Q: What is the target, and where does the binder sit on it?

A: It is the acyl carrier protein of Falseniella ignava. An antibody Fv covers a mostly helical site where acidic side chains surround a hydrophobic patch. All structures and binding outcomes here are computed predictions, not measurements.

Q: Here is the target sequence: MNENSETYTVVRDMIVERFGVEEEKVAPSMTFDDLGADSLDVVELVMDIEDRFDIQFDDDRIGELNNIADAIDYIEELKGA

And here is the starting Fv: VH: QVQLVQSGAEVKKPGSSVKVSCKASGGSFKNSAVSWVRQAPGQGLEWMGWIIPIKGETNYAQKFQGRVIITADESSNTAYMELNSLKSEDTAVYYCAKSAPWDFPGISRPSPIVFLIWGQGTMVTVSS VL: DIVLTQTPLSLPVSLGDQASISCRSSQSLLDSDGDNVLHWYLQKPGQSPKLLIYKASRRFSGVPDRFSGSGSGTDFTLKISRVEAEDLGVYFCSQSLEDSPITFGAGTKLELK

Modelled complex:
Amino acid sequence: MNENSETYTVVRDMIVERFGVEEEKVAPSMTFDDLGADSLDVVELVMDIEDRFDIQFDDDRIGELNNIADAIDYIEELKGA
Amino acid sequence: QVQLVQSGAEVKKPGSSVKVSCKASGGSFKNSAVSWVRQAPGQGLEWMGWIIPIKGETNYAQKFQGRVIITADESSNTAYMELNSLKSEDTAVYYCAKSAPWDFPGISRPSPIVFLIWGQGTMVTVSS
Amino acid sequence: DIVLTQTPLSLPVSLGDQASISCRSSQSLLDSDGDNVLHWYLQKPGQSPKLLIYKASRRFSGVPDRFSGSGSGTDFTLKISRVEAEDLGVYFCSQSLEDSPITFGAGTKLELK
């Protein structure tokens, strides 16, 4: 995961907007629990990501994502397909 | 893009039962709660109960306890609501609705039940 | 059961108006995590309800930013900054506080003057 990537930057900005966290506190190692997210918040973030990147997450793979870095890697995987 | 597709309209006599189906397409229920909500003609929304299919756990509104049975068939991605001992007051549109999944990794907080996706509704008419 | 009282029950508007709808709860809707578990749905004529706002102030995906929710505890408001024709219909608030039956307000009909 490259934290200087366009994908990371876009997702970080989404997280800042949705959760109201400070931009500089968002890091690839953060979990959804660190963000104070519940499952509804994650569903909403996933839907925003799917729309922004024109991709579709597999529900089972979402359950395997532990932190922001995992999400970025999965997004890059789907973009390459 | 999960869609919930419900079974067709029904006309029933008082004292009979109805069973409405709700099939998820383009995805599955997974760990979601599936709720049933009804709306009598010209009236508001009334929650009847929910099921969490993977747990088999149900919760019914007091008003319907003993008359409603909510079930799910995980293999067919279909939930069912059966309402027994029908009365004319049960004439309504019956909706199924899906909430968010409960188990994501890194999340210790289950979400509240919020109706994210609704079926198209099933009109059930109870008349002599 | 938790009672939700919506006001007004009917809200006549002209297109382009601001609209404001109130939902008052018989008890606090703050859950143990500090979230207000109050949600807003729109039911357009002939359609199923659709989620607009969850947890008092969070817009559901795809909902225009002219919709905003606010409030805490027992008093909640839904605002529409510029009403469009597609916004007409009945607005319901709903609560899903832990360990309580889910309930709805009676609805507010947003309609043209």
């Amino acid at each position: 995961m490259n934290e200087n990537s366009e994908t990371y930057t876009v997702v970080r900005d989404m997280i800042v907007e949705r959760f109201g966290v400070e931009e500089e506190k968002v890091a690839p190692s953060m979990t959804f629990d660190d963000l104070g997210a519940d499952s509804l918040d994650v569903v909403e973030l996933v839907m925003d990501i799917e729309d922004r990147f024109d991709i579709q997450f597999d529900d089972d793979r979402i359950g395997e994502l532990n932190n922001i870095a995992d999400a970025i890697d999965y997004i890059e995987e789907l973009k390459g397909a | 893009q999960v869609q919930l597709v419900q079974s067709g309209a029904e006309v029933k006599k008082p004292g009979s039962s109805v069973k409405v189906s709700c099939k998820a397409s383009g995805g599955s229920f997974k760990n979601s709660a599936v709720s049933w909500v009804r709306q009598a003609p010209g009236q508001g929304l009334e929650w009847m109960g929910w099921i969490i299919p993977i747990k088999g756990e149900t919760n019914y509104a007091q008003k319907f306890q003993g008359r409603v049975i909510i079930t799910a068939d995980e293999s067919s991605n279909t939930a069912y609501m059966e309402l027994n001992s029908l009365k004319s007051e049960d004439t309504a549109v019956y909706y199924c609705a899906k909430s968010a999944p409960w188990d994501f990794p890194g999340i210790s907080r289950p979400s509240p039940i919020v109706f994210l996706i609704w079926g198209q509704g099933t009109m059930v008419t109870v008349s002599s | 059961d938790i009672v939700l009282t919506q006001t007004p029950l009917s809200l006549p508007v002209s297109l382009g108006d601001q609209a404001s709808i109130s939902c008052r709860s018989s008890q606090s809707l703050l859950d143990s995590d500090g979230d207000n578990v109050l949600h807003w749905y729109l039911q357009k004529p002939g359609q199923s309800p659709k989620l607009l706002i969850y947890k008092a102030s969070r817009r559901f995906s795809g909902v225009p930013d002219r919709f905003s929710g606010s409030g805490s505890g027992t008093d909640f408001t839904l605002k529409i900054s510029r009403v469009e024709a597609e916004d007409l219909g009945v607005y319901f608030c709903s609560q899903s506080l832990e360990d309580s039956p889910i309930t709805f307000g009676a609805g507010t009909k947003l309609e043209l003057k």

With each chain numbered sequentially, not by an antibody scheme, what touches what?

A: Heavy CDR-H3 lies against target S39, L40, V42 and I62 and reaches D33. On the light chain, framework Y54 and CDR-L2 meet target R18, D38, D41, E44 and M47. This is the first working design, and each step is compared with the working design of the moment.

Q: What happens with heavy F104M and light D35Y?

A: Heavy F104 in CDR-H3 rests against target S39, V42 and I62, while light D35 in CDR-L1 sits near the like charge of target D38. Predicted binding is essentially unchanged, and neither substitution is kept. Methionine retains S39 and V42 but loses I62, and tyrosine finds no stable partner. Another nonpolar side chain may be tolerated at heavy 104, though opposing effects could cancel.

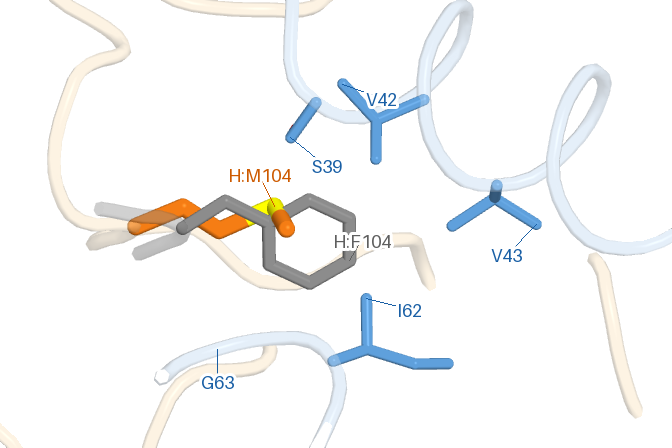
Heavy F104M beside target S39, V42 and I62, with the old side chain gray, the new one orange and target residues blue. These views use one predicted model apiece and draw its polar contacts as dashes; the text follows the consensus of the predictions, so the two can differ.

Q: How about heavy S111Q with heavy P112V?

A: In CDR-H3, S111 touches target D38 and hydrogen-bonds to S39, and P112 grazes target D38. The pair is predicted to bind better and joins the working design. Glutamine only brushes target S39, as valine does L40, while light Y54 gains a hydrogen bond to target E44. The local contacts hardly explain the gain; removing proline may let the loop settle differently.

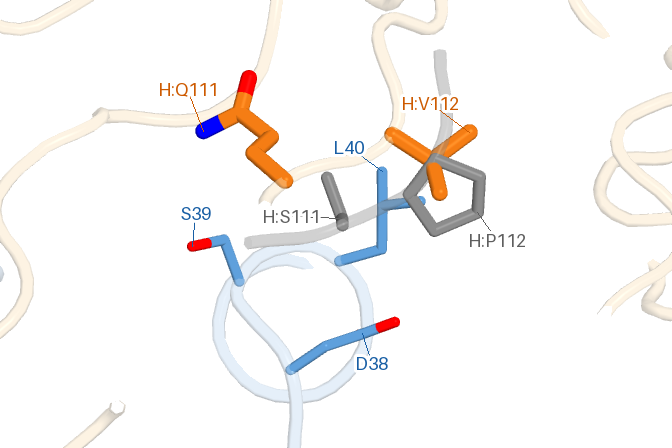
Heavy S111Q and P112V near target D38, S39 and L40.

Q: What does heavy F104K do?

A: The phenylalanine currently lies against target V42 and I62. With lysine, predicted binding is far weaker, so F104 stays. No reliable bound arrangement emerges. A charge probably suits this nonpolar patch poorly, even a positive one on an acidic target.

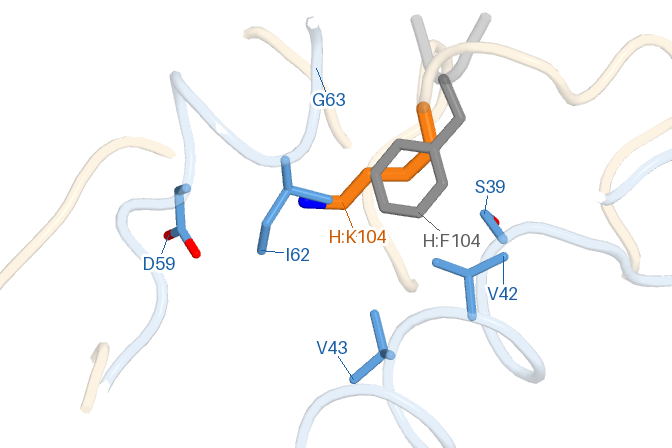
Heavy F104K with target V42, V43, D59 and I62.

Q: And heavy G106A together with heavy R109K?

A: Both are in CDR-H3, where G106 shares a backbone hydrogen bond with target D33 and R109 bonds to the backbone of target G36. This step ranks about the same and is not adopted. Alanine touches target N66, while lysine preserves the G36 bond and meets D38. Nearby contacts are both gained and lost, perhaps an even trade.

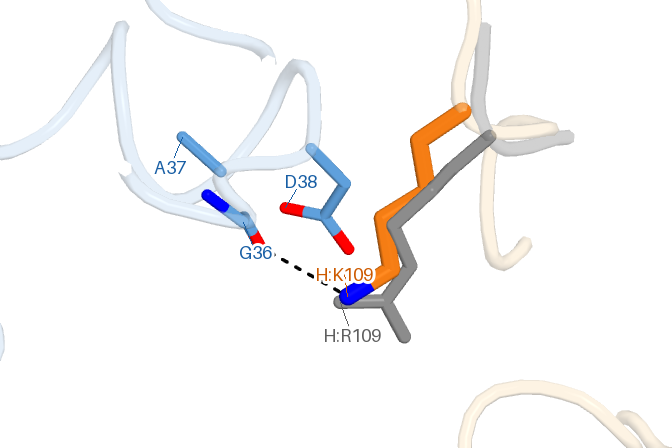
Heavy R109K beside target G36, A37 and D38.

Q: What comes of heavy P101R?

A: This CDR-H3 proline hydrogen-bonds through its backbone to target S39. Predicted binding is improved, and R101 is carried forward. Arginine keeps that bond and adds a salt bridge to target D59 and a hydrogen bond to its backbone. A long, positive side chain seems well suited to reaching this acidic edge.

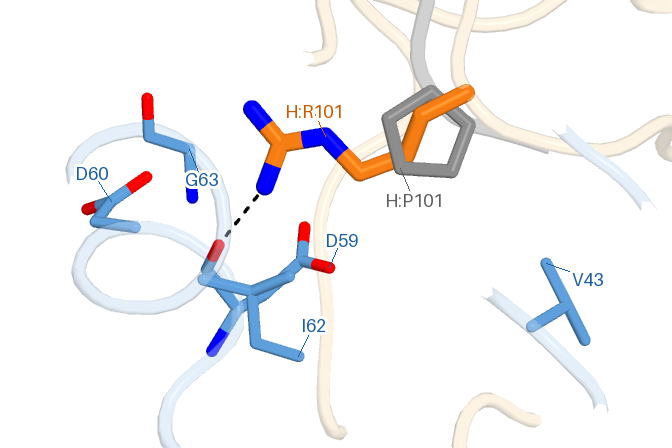
Heavy P101R with target V43, D59 and D60.

Q: Suppose heavy R101S is combined with light S61D?

A: Heavy R101 holds target S39 and D59. Light S61, in CDR-L2, touches target M47 and bonds through its backbone to E44. The predicted effect is strongly negative, and both are discarded. The complex is too uncertain for its contacts to be read. Losing arginine's reach and adding an acid near target E44 and D48 could each contribute.

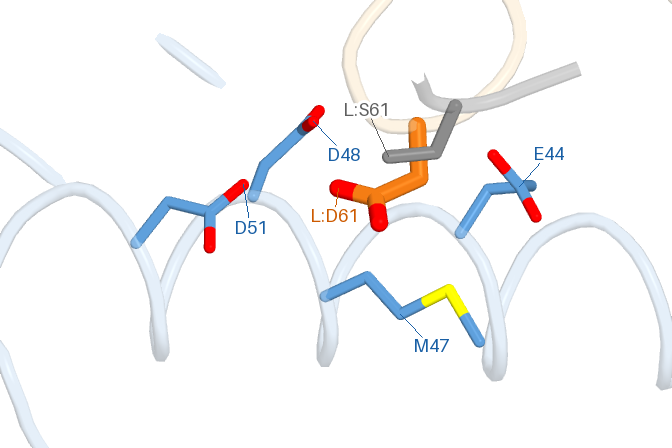
Light S61D near target E44, M47 and D48.

Q: What about light F60S and light D99P?

A: F60 in CDR-L2 leans on target E44 and M47, whereas D99 in CDR-L3 has no consistent contact. Predicted binding is much stronger, and the working design takes both. Serine hydrogen-bonds to target E44, while proline stays unengaged. Heavy A100 shifts from target S39 to L40 and V43, and heavy R101 and G106 lose their backbone bonds to target S39 and D33. A small polar group may suit E44 better than a ring, but proline also removes a negative charge, so the credit cannot be assigned.

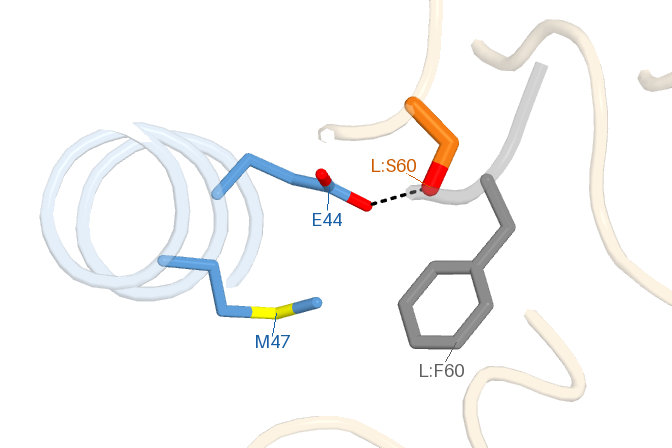
Light F60S beside target E44 and M47.

Q: How do heavy N31Y and light S100P fare?

A: Neither heavy N31 in CDR-H1 nor light S100 in CDR-L3 steadily engages the target. Predicted binding is about level, leaving the working design as it is. The replacements make no lasting contact either, which probably explains the indifference.

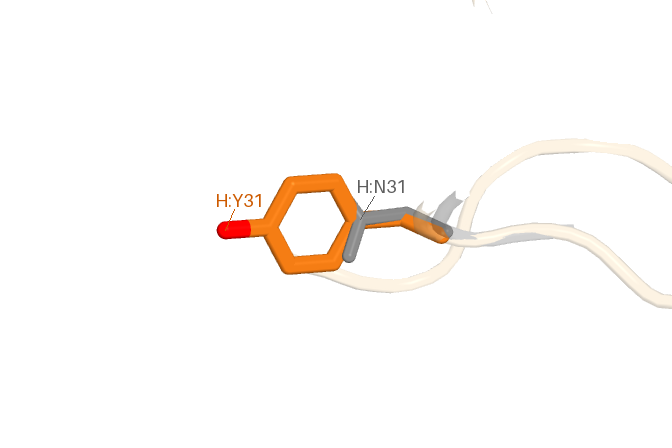
Heavy N31Y, with no target residue close enough to show.

Q: And light S100P with heavy D103N instead?

A: Heavy D103 in CDR-H3, like light S100, lacks a regular partner. The predicted effect is roughly neutral, and neither is retained. Asparagine just grazes target G63 and proline remains free. Added contacts elsewhere, including heavy L116 against target M47, bring no evident benefit.

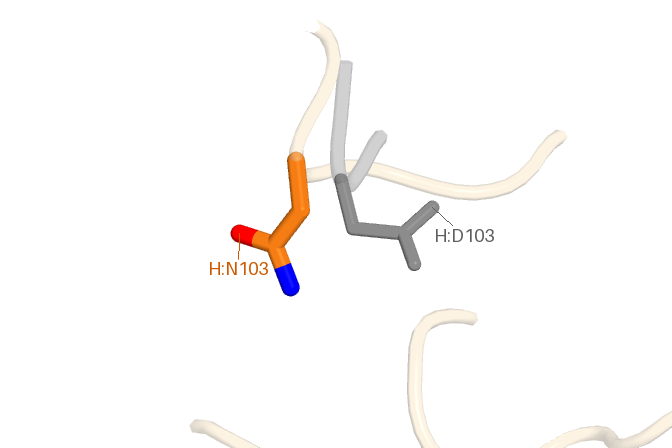
Heavy D103N, with no target residue within drawing range.

Q: What follows from heavy R101A and heavy Q111S?

A: R101 lies against target D59 and bonds to its backbone, while Q111 skims target D38, S39 and L40. The design ranks worse and is set aside. Alanine makes a backbone bond to target S39 but leaves D59, and serine skims the same residues as glutamine. The lost D59 contact is the likelier cause, though it is not isolated here.

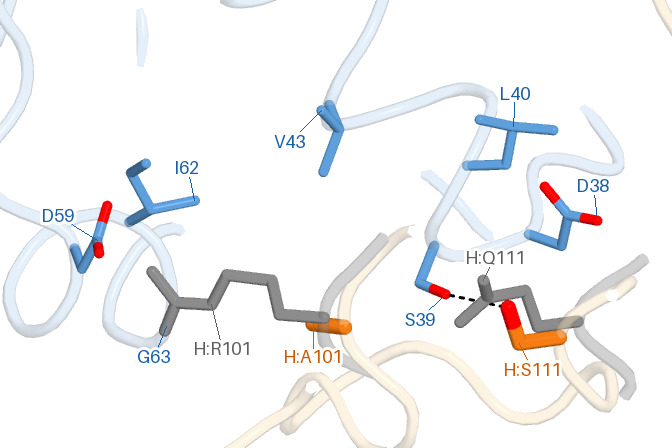
Heavy R101A and Q111S with target D38, S39, L40 and D59.

Q: Take heavy V114T with light K55R. What changes?

A: Heavy V114 in CDR-H3 touches target L40, and light K55 in CDR-L2 forms salt bridges with target D38 and D41. Predicted binding is reduced, so both originals stay. Threonine still meets L40, but arginine bridges only D38, and heavy V112 loses a backbone bond to that same aspartate. The missing D41 bridge or a hydroxyl against leucine could be responsible.

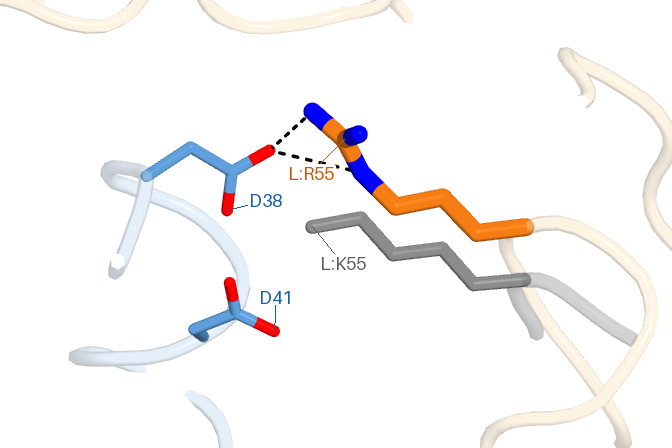
Light K55R beside target D38 and D41.

Q: What is the effect of heavy K30R?

A: This CDR-H1 lysine contacts target D59 and D60 in the starting design but has no stable partner in the working one. Predicted binding is practically unchanged, and lysine remains. Arginine finds no partner either, so the swap probably just preserves a peripheral charge.

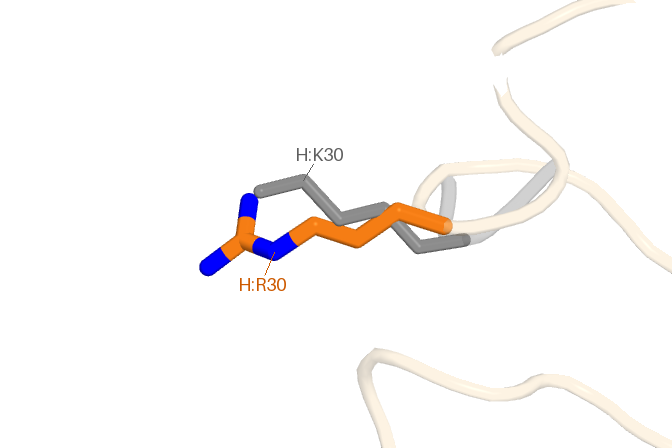
Heavy K30R, with no target residue near enough to appear.

Q: And heavy A100V plus heavy V114L?

A: A100 in CDR-H3 nestles against target L40 and V43, and V114 also touches L40. The pair is predicted to bind far worse and is dropped. The new valine contacts only V43, leucine keeps L40, and the backbone bond from heavy V112 to target D38 disappears. Both side chains grow, suggesting that the fit around L40 leaves little spare room.

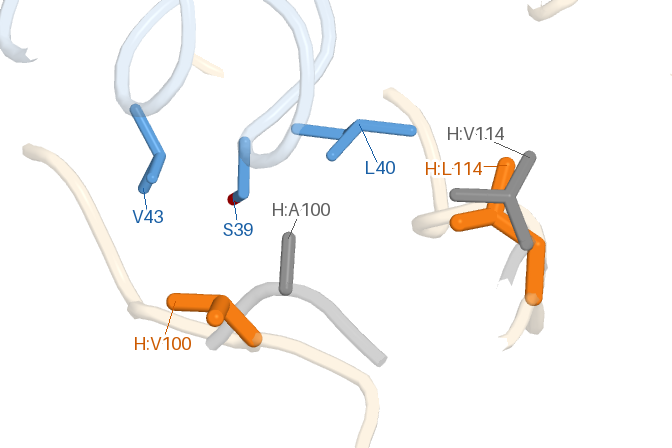
Heavy A100V and V114L around target S39, L40 and V43.

Q: Where do heavy R101Y and light R58H lead?

A: Heavy R101 engages target D59, and light R58 in CDR-L2 makes a salt bridge with target D41. This step ranks far worse, so both arginines remain. Tyrosine has no persistent contact, and histidine only brushes target R18. Heavy K30 and W102 pick up target D60 and D59, apparently too little to offset removing two positive groups from an acidic interface.

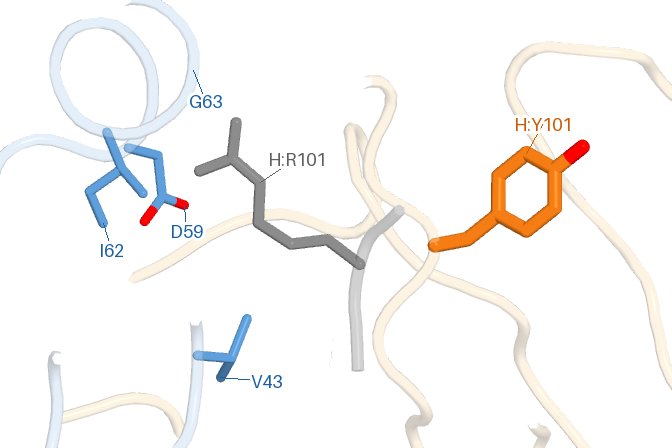
Heavy R101Y with target V43, D59 and I62.

Q: What does heavy R101L do alone?

A: It replaces the arginine bonded to the backbone of target D59. Predicted binding is weaker, and the substitution is not kept. Leucine merely grazes target S39, and heavy V112 loses its bond to target D38, although some contacts form elsewhere. This single change supports the idea that the position needs arginine's polar tip more than bulk.

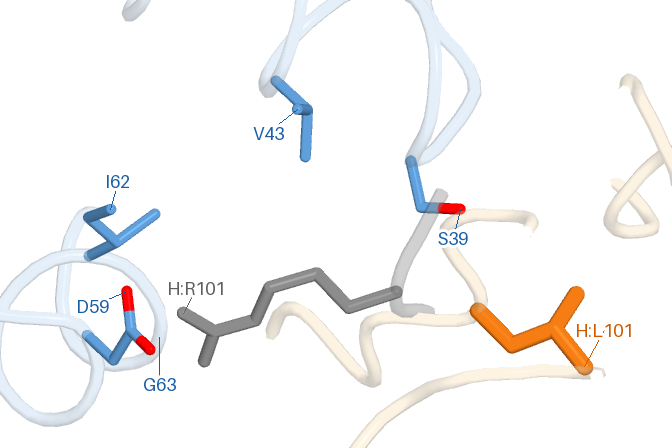
Heavy R101L near target S39, V43 and D59.

Q: How does heavy F104E turn out?

A: The ring now touches target S39, V42, V43 and I62. The predicted effect is negative, so phenylalanine stays. Glutamate keeps only S39, giving up the hydrophobic partners. Together with the lysine result, this suggests that the patch disfavors either charge.

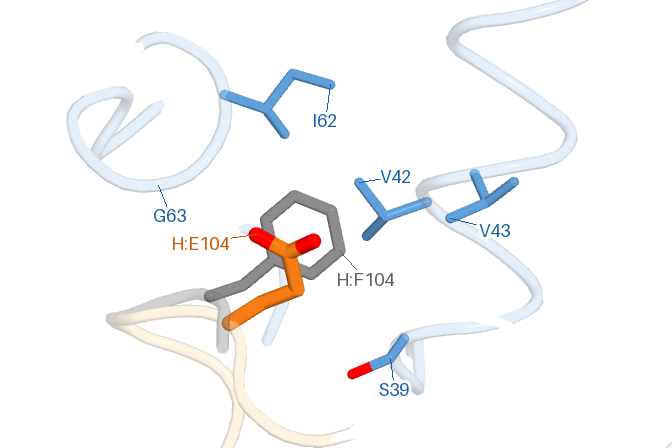
Heavy F104E beside target S39, V42, V43 and I62.

Q: What if heavy R101L comes with heavy S108N?

A: R101 holds target D59, while S108 in CDR-H3 hydrogen-bonds to target D33 through both backbone and side chain. The combination is predicted to bind worse and is left behind. Neither replacement keeps a steady contact, and heavy P105 and I107 lose target G63 and V42. Serine may help anchor the loop, but R101L is unfavorable alone, so asparagine's share is unclear.

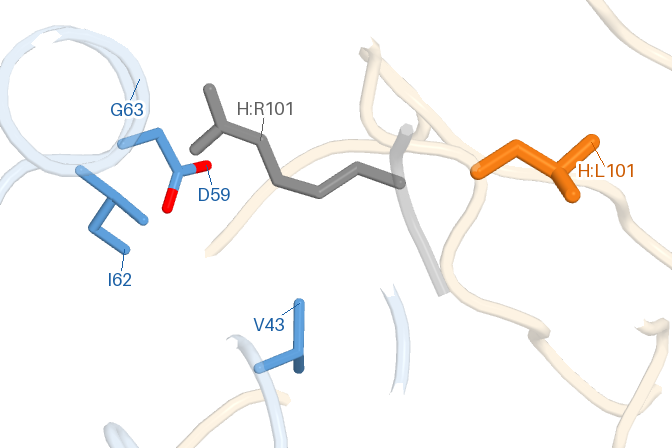
Heavy R101L with target V43, D59, I62 and G63.

Q: And heavy P105I with light R58W?

A: Heavy P105 in CDR-H3 rests on target G63, and light R58 pairs with target D41. Predicted binding is greatly reduced, and neither is adopted. Isoleucine makes a backbone hydrogen bond with target G63 and touches E64. Tryptophan lies against target R18 without the D41 bridge, and light R59 loses its salt bridge to target E17. The lost charge pairs plausibly matter, though removing proline may also cost something.

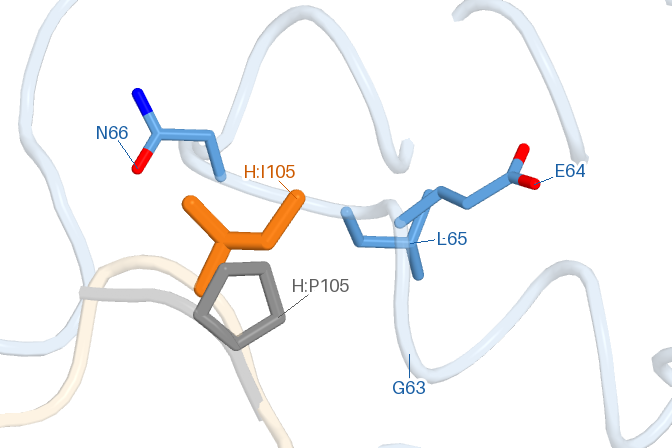
Heavy P105I beside target G63, E64, L65 and N66.

Q: Which design is best overall?

A: The one carrying heavy P101R, S111Q and P112V with light F60S and D99P. It ranks far better than the start, and its interface is predicted with confidence. Its sequence is: VH: QVQLVQSGAEVKKPGSSVKVSCKASGGSFKNSAVSWVRQAPGQGLEWMGWIIPIKGETNYAQKFQGRVIITADESSNTAYMELNSLKSEDTAVYYCAKSARWDFPGISRPQVIVFLIWGQGTMVTVSS VL: DIVLTQTPLSLPVSLGDQASISCRSSQSLLDSDGDNVLHWYLQKPGQSPKLLIYKASRRSSGVPDRFSGSGSGTDFTLKISRVEAEDLGVYFCSQSLEPSPITFGAGTKLELK

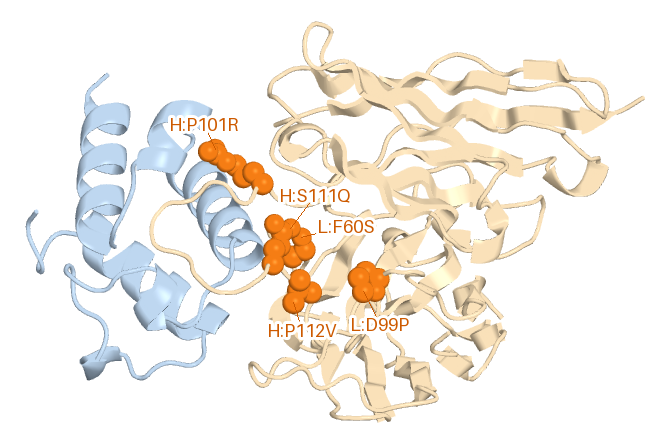
The whole final complex, with the target pale blue, the binder pale orange and side chains that differ from the start as orange spheres.

Q: So what does this target want from a binder?

A: The predictions favor a snug nonpolar center. Heavy F104 covers target V42, V43 and I62, heavy I107 meets target F32 and V42, and compact heavy A100 and V114 fit against target L40.

Around that center, they favor positive side chains that reach particular acids: heavy R101 at target D59, light K55 at target D38 and D41, light R58 at target D41 and light R59 at target E17. Small hydrogen-bonding residues complete the rim, with heavy S108 at target D33 and light S60 and S61 at target E44 and D48. The evidence is clearest for heavy R101 and F104; the rest relies on paired substitutions or contacts alone.

The predictions argue against charge at heavy 104, replacing the arginine at heavy 101, enlarging heavy 100 and 114 together, and giving up the light chain's salt bridges to target D41.